The target is the tRNA(adenine(34)) deaminase of Spiroplasma.

Target sequence: MNNKKYLKVAVSLAKKAIKNNDIPVGAVVVDQNGRIIGRGYNRKEKDQNPFHHAEVIAIQQACKQRGSWRLEECIIYSTLEPCLMCLGTILQARISWIVFGLESEKFGSIKTLEKLKINENFNHSVGYTYEPIADSKEMLQAFFGQLRTQNGMI

Starting minibinder sequence: SKDNEQTLRYYRHLVKRHAKKAIRIARAAGDKRAVRRVRRLARKVIRLIARLAKKGEDVSDRDVARARRETRKHIRKVKRIARRAAQ

Here is the predicted structure of the unmutated complex.
């Protein structure tokens, strides 16, 4: 697994969300041969659609590329720990592994995966690796700092 | 390398995942022999990966290639066992 390579591609995708005032999250889906078959960045604000997280969009593209909903033996790389919705989507797509670059204290789902014993209780299981990358943390901090300055924060 | 350690964790996960699925199918069909055979195959590959993983950061690309080959062989075998049990 070349985790830093694919996380850096996801970071580059995340930057595209900033111009739409979307939280800068990017994701890629990689097949068993190391090919990127899905790419996404957060478009929740742009599309006014709560489903349009980076991970969901990357999964949709990967399914289109493969001609199948099954992403068995694929790995998803995300700049931020997937939320519960995205974890459910990852499981439904049969993705085998998650790599993420930054923990998400309030919205991350990895602790929930463990506490609810999802891998033991569901027909499909998923593993994960936390691979910290400074770019993800810095980009989110800059985004929220700019947002406060522009909008006079709630 | 650190990347190679993570890759061994990934293959161990795949071995367990496919064994679990094949066992569920074999149990639903009442095929106790298939369940036992899938368990034996999974234990063999898991033990191999565990031995390789003990090297830590010294896990080589050759170790990873060996784990990959054995994992793919395992997946093919347990899928075949499950299909036959379900017929």
């Amino acid at each position: 697994m070349n985790n830093k390579k694919y996380l850096k591609v996801a970071v580059s995708l995340a930057k595209k969300a900033i111009k739409n005032n979307d939280i800068p999250v990017g994701a890629v889906v990689v097949d068993q041969n190391g090919r990127i078959i899905g790419r996404g960045y957060n478009r929740k604000e742009k599309d006014q659609n709560p489903f349009h997280h980076a991970e969901v969009i990357a999964i949709q593209q990967a399914c289109k590329q493969r001609g199948s909903w099954r992403l068995e033996e694929c790995i998803i790389y995300s700049t931020l720990e997937p939320c519960l919705m995205c974890l459910g989507t990852i499981l439904q797509a049969r993705i085998s592994w998650i790599v993420f670059g930054l923990e998400s204290e309030k919205f991350g789902s990895i602790k929930t995966l463990e506490k609810l014993k999802i891998n033991e209780n569901f027909n499909h299981s998923v593993g994960y690796t936390y691979e910290p990358i400074a770019d993800s943390k810095e980009m989110l901090q800059a985004f929220f700092g700019q947002l406060r300055t522009q909008n006079g924060m709630i | 390398s650190k990347d190679n350690e993570q890759t061994l964790r990934y293959y161990r996960h795949l071995v367990k995942r496919h064994a679990k699925k094949a066992i569920r199918i074999a149990r639903a069909a009442g095929d106790k022999r298939a369940v036992r055979r899938v368990r034996r195959l999974a234990r063999k590959v898991i033990r191999l990966i565990a031995r390789l993983a003990k090297k830590g950061e010294d896990v080589s690309d050759r170790d990873v290639a060996r784990a990959r080959r054995e994992t793919r062989k395992h997946i093919r075998k347990v899928k075949r066992i499950a299909r036959r049990a379900a017929q």

All structures and outcomes described here are computational predictions, assessed at the binding interface rather than measured.

## Trial 1: H13T

With H13T, in the binder's first helix, affinity for the target will probably decrease. The histidine hydrogen-bonds to the backbone of target S96 and S125 and rests against W97, S125 and V126. The threonine variant cannot be placed reliably, so its contacts are unknown, and H13 stays.

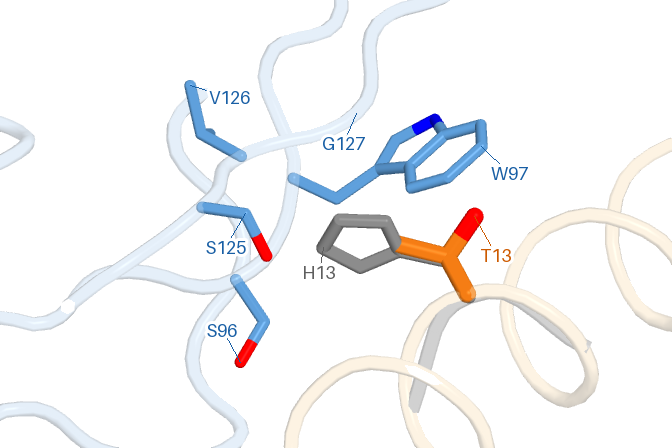
H13T overlaid on the earlier pose, with the old side chain gray, the new one orange, and target S96, W97, S125 and V126 blue. Only one of the repeated predictions is pictured each time, with dashes for its possible hydrogen bonds; a bond that most other predictions lack is treated as absent in the text.

## Trial 2: H13I

The H13I variant's predicted affinity is lower than that of the working design. Isoleucine's side chain cannot supply histidine's hydrogen bonds, which may matter, although no trustworthy pose is available to check this.

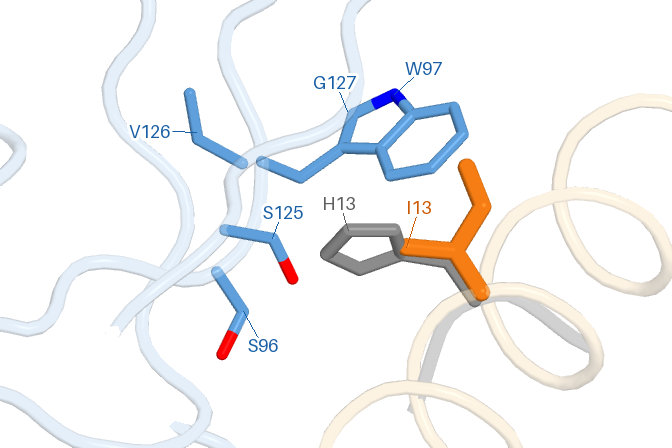
H13I overlaid on the earlier pose, beside target S96, W97, S125 and V126.

## Trial 3: R17Q

The predicted consequence of R17Q is greatly strengthened binding. In the first helix, arginine lies against target H124 and hydrogen-bonds to it, to S96 and to the R94 backbone. Glutamine keeps the S96 bond and finds the S125 backbone instead. Meanwhile, binder H13 settles against target S96, and binder H18 bonds to target E73. A shorter, neutral side chain may let the helix seat better. R17Q enters the working design.

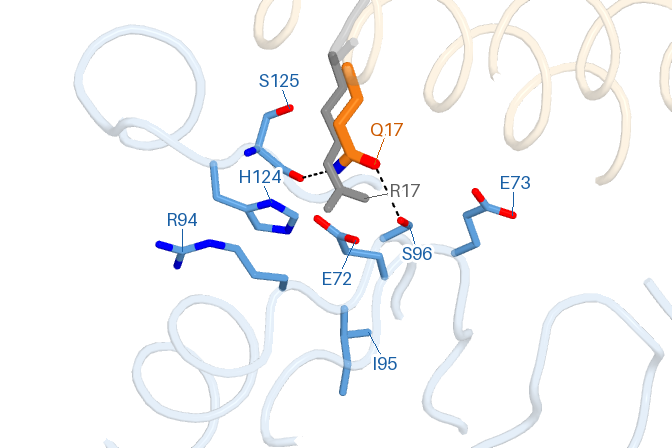
R17Q with target E73, R94, S96, H124 and S125.

## Trial 4: R84K

In the event of R84K, affinity will probably stay put. Neither side chain makes lasting contact with the target from this third-helix position, and the positive charge is conserved. The swap is not retained.

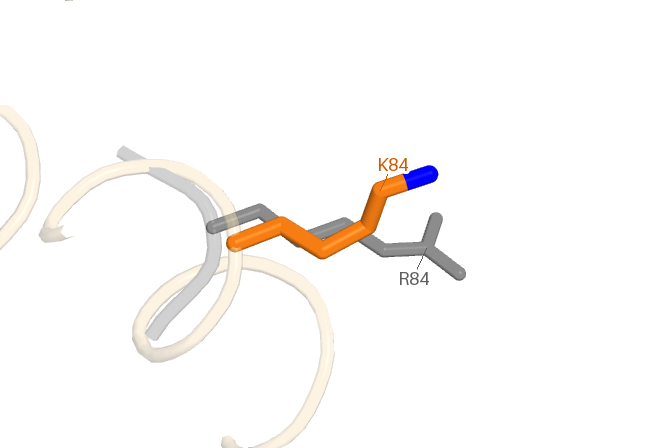
R84K, with no target residue near enough to be drawn.

## Trial 5: Y10M

Compared with the working design, the Y10M variant seems to have lower affinity in the model. Methionine still meets target M1, I75 and W97 from the first helix, but lacks tyrosine's hydrogen bond to the E73 backbone. Binder R9 also loses its bond to target T129, and binder H13 its packing against target S96. Hydrophobic contact alone appears insufficient, and Y10 stays.

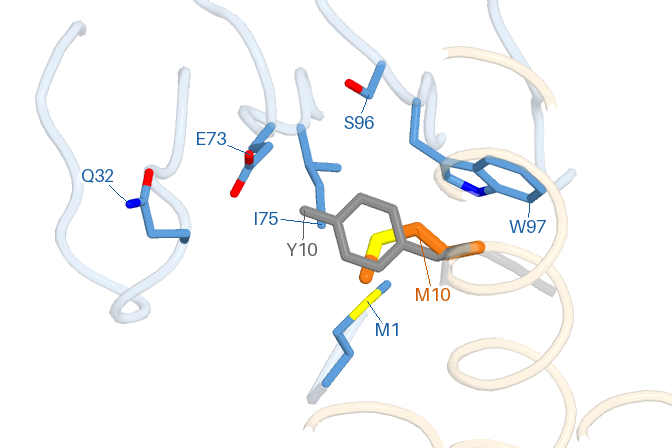
Y10M among target M1, E73, I75 and W97.

## Trial 6: R68H

The expected result of R68H is preserved binding. Arginine in the third helix hydrogen-bonds to target N33, whereas histidine has no stable partner, suggesting that this bond contributes little. The working design keeps R68.

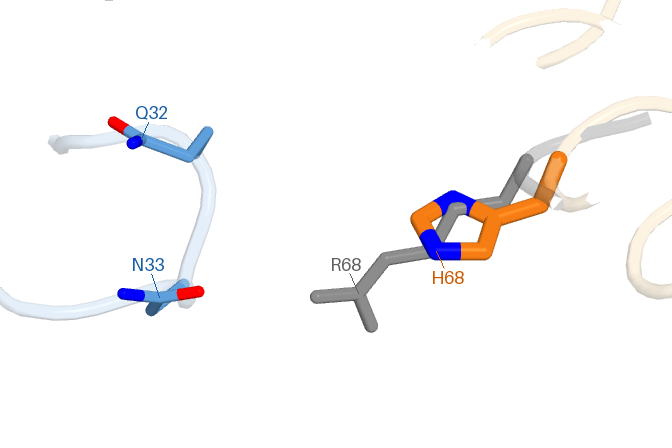
R68H near target Q32 and N33.

## Trial 7: H13R

With H13R, affinity is expected to fall sharply. Histidine fits against target S96, W97, S125 and V126 while bonding to the backbone there. Long, charged arginine may not reproduce that fit, but its placement is too uncertain to tell. The swap is set aside.

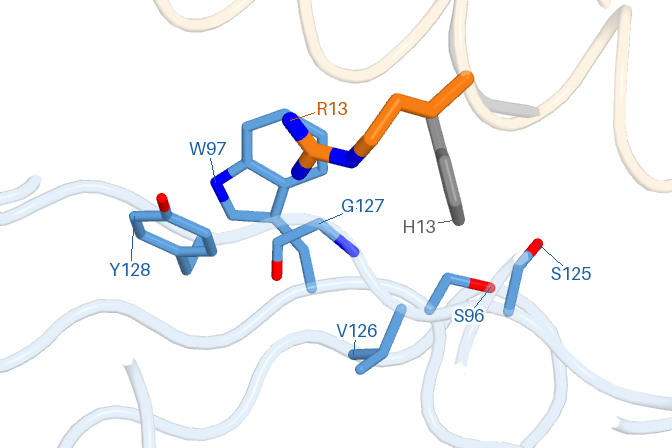
H13R overlaid on the earlier pose, beside target S96, W97 and S125 through Y128.

## Trial 8: Q6D

The Q6D variant's modelled affinity is higher than the working design's. Glutamine, early in the first helix, touches and hydrogen-bonds to target T129. Aspartate does the same while adding contact with target M1 and a hydrogen bond to N3, plausibly tying the helix to the target's amino-terminal segment. Q6D is carried forward.

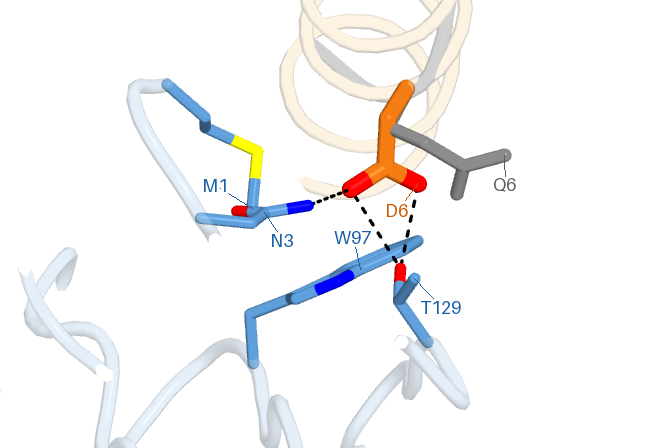
Q6D with target M1, N3, W97 and T129.

## Trial 9: D6N

The computed consequence of D6N is weakened binding. Aspartate's hydrogen bonds to target N3 and T129 disappear, and asparagine only grazes those residues, M1 and E131. Since asparagine is about the same size, the carboxylate seems to matter more than shortness alone. D6 remains.

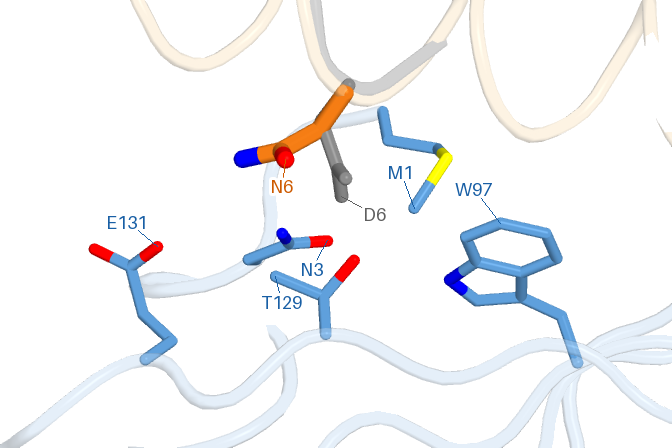
D6N with target M1, N3, T129 and E131.

## Trial 10: H13I

If H13I is made alongside binder Q17 and D6, affinity is predicted to decrease. Isoleucine contacts target W97 and V126 but gives up histidine's bonds and packing at S96 and S125, and binder R9 loses its bond to target T129. New packing of binder Q17 against target S96 and a salt bridge from binder R72 to target E73 apparently do not compensate. H13 is kept.

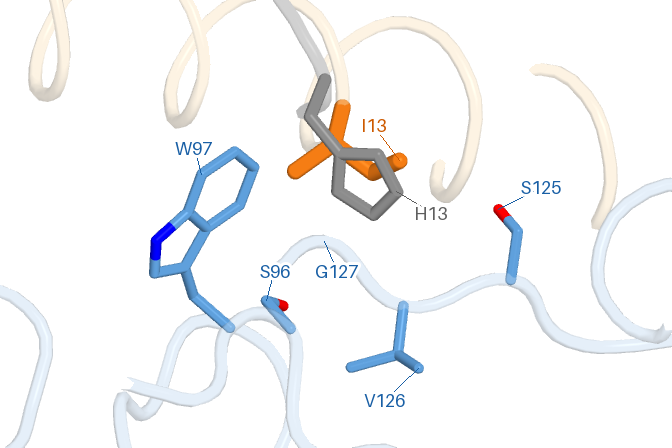
H13I beside target S96, W97, S125 and V126.

## Trial 11: I75K

The binder's I75K variant has a higher predicted affinity than the working design. Isoleucine in the third helix merely brushes target E73, whereas lysine forms a salt bridge with it. Giving this acidic residue a positive partner likely explains the gain, and I75K is adopted.

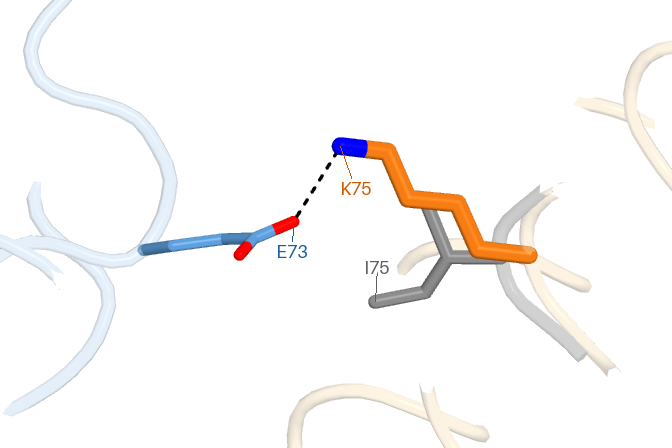
Binder swap I75K opposite target E73.

## Trial 12: K20R

The modelled effect of K20R is preserved binding. Both side chains reach from the first helix to hydrogen-bond with the backbone of target N119 and F122. Arginine adds a bond to target S125 without evident benefit, so K20 stays.

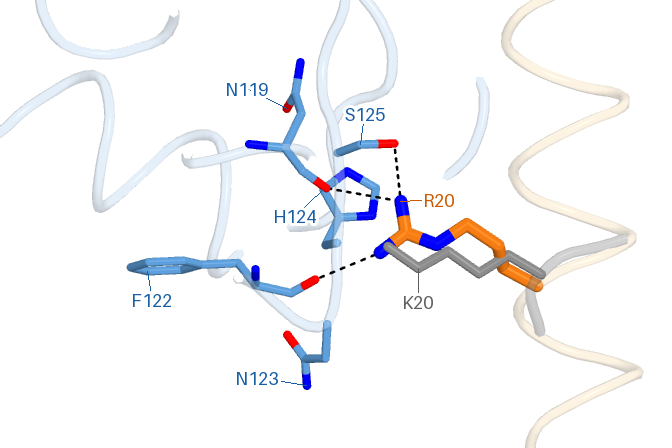
K20R with target N119, F122 and S125.

## Trial 13: Y10N

In the event of Y10N, affinity is expected to drop steeply. Asparagine bonds to target S96 and still touches W97, but loses M1, I75 and the E73 backbone. Further along the helix, binder Q17 and R24 lose hydrogen bonds to target S96 and N123, and binder K21 its salt bridge to target E72. Tyrosine's bulk may help position the whole helix, and it is retained.

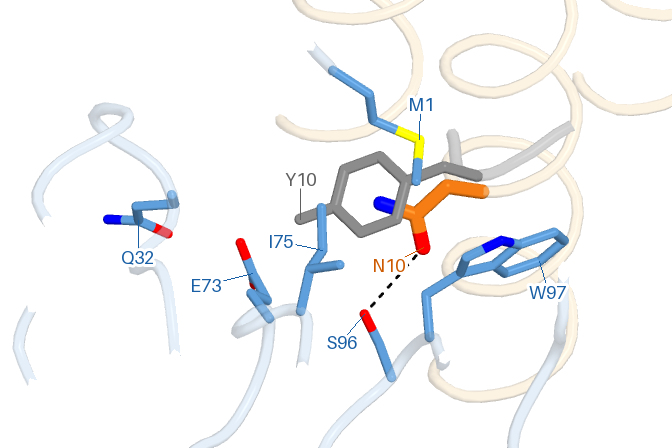
Y10N among target M1, E73, I75, S96 and W97.

## Trial 14: H13Y

Relative to the working design, the H13Y variant's computed affinity is far lower. Tyrosine lies against target W97, S125, V126 and G127, and binder Q17 gains contact with target H124, but histidine's bonds to the S96 and S125 backbone vanish. A larger aromatic ring seems a poor substitute for that geometry, and the swap is dropped.

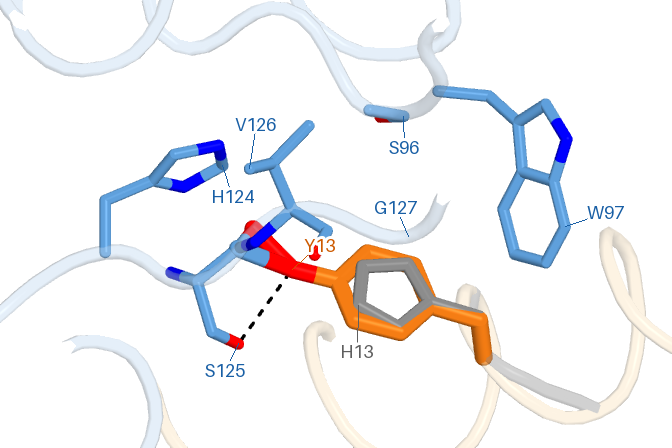
H13Y beside target S96, W97 and H124 through G127.

## Trial 15: D3T

The predicted result of D3T is weakened binding. At the start of the first helix, aspartate rests on target M1, close to the similarly charged E131. Threonine removes that charge but scarcely reaches M1, while binder D6 and K20 lose their bonds to target N3 and N119. These losses may outweigh any relief from repulsion, and D3 stays.

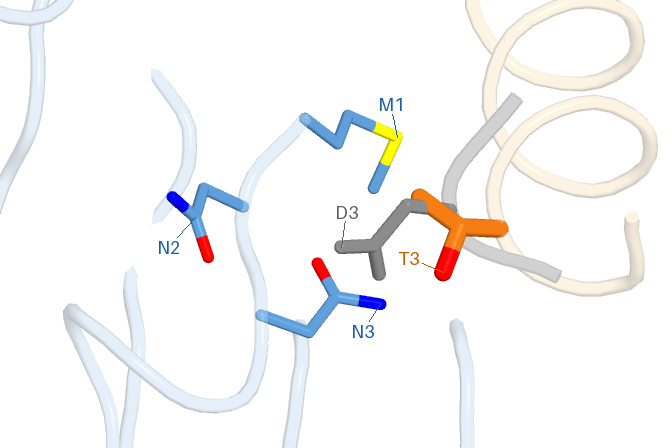
D3T near target M1, N2 and N3.

## Trial 16: Q17L

With Q17L, predicted affinity stays about the same. Leucine trades glutamine's hydrogen bonds to target S96 and S125 for packing against H124 and S125. This suggests that the earlier gain here owes more to removing arginine than to glutamine's particular bonds. The working design keeps Q17.

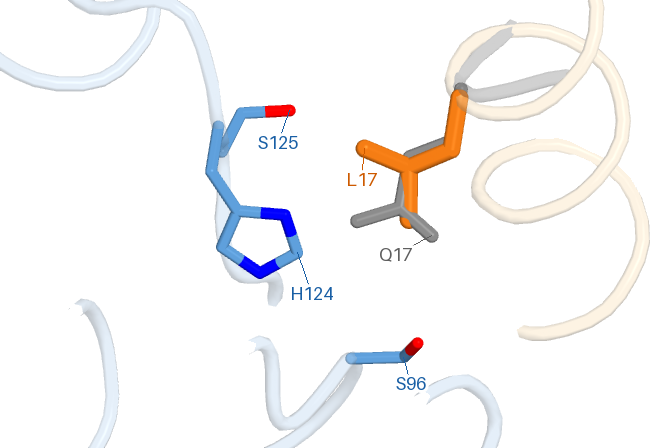
Q17L with target S96, H124 and S125.

## What the predictions favor

The best design in the series carries Q6D, R17Q and I75K, and is predicted to bind far better than the starting one.

Its sequence is: SKDNEDTLRYYRHLVKQHAKKAIRIARAAGDKRAVRRVRRLARKVIRLIARLAKKGEDVSDRDVARARRETRKHKRKVKRIARRAAQ

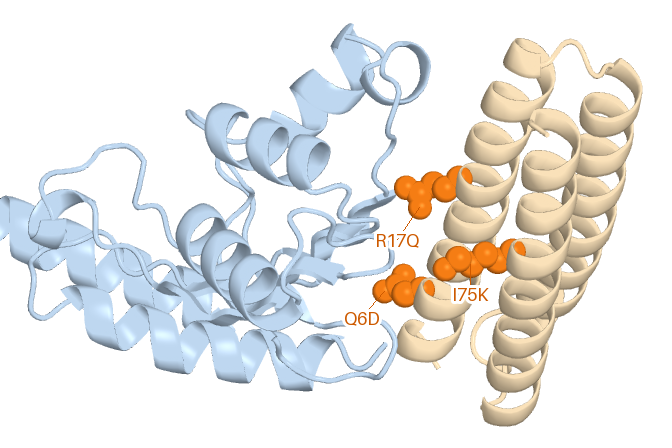
The final complex, with the target pale blue, the binder pale orange, and the Q6D, R17Q and I75K side chains as orange spheres.

The predictions favor an interface carried by the binder's first helix, with Y10 and H13 at its center. Position 10 does best with tyrosine, which spans target M1, I75 and W97 while bonding to the E73 backbone. Methionine falls short there, and small, polar asparagine far shorter. Position 13 favors histidine, a compact ring that bonds to the backbone of target S96 and S125, over threonine, isoleucine and especially arginine or tyrosine.

Around this center, the models prefer aspartate at binder positions 3 and 6, facing the target's amino terminus, to the neutral residues tried. Binder position 17 accepts glutamine or leucine but disfavors arginine, while position 20 takes either lysine or arginine. On the third helix, lysine at 75 is favored opposite target E73, whereas the swaps tried at 68 and 84 leave predicted binding essentially unchanged.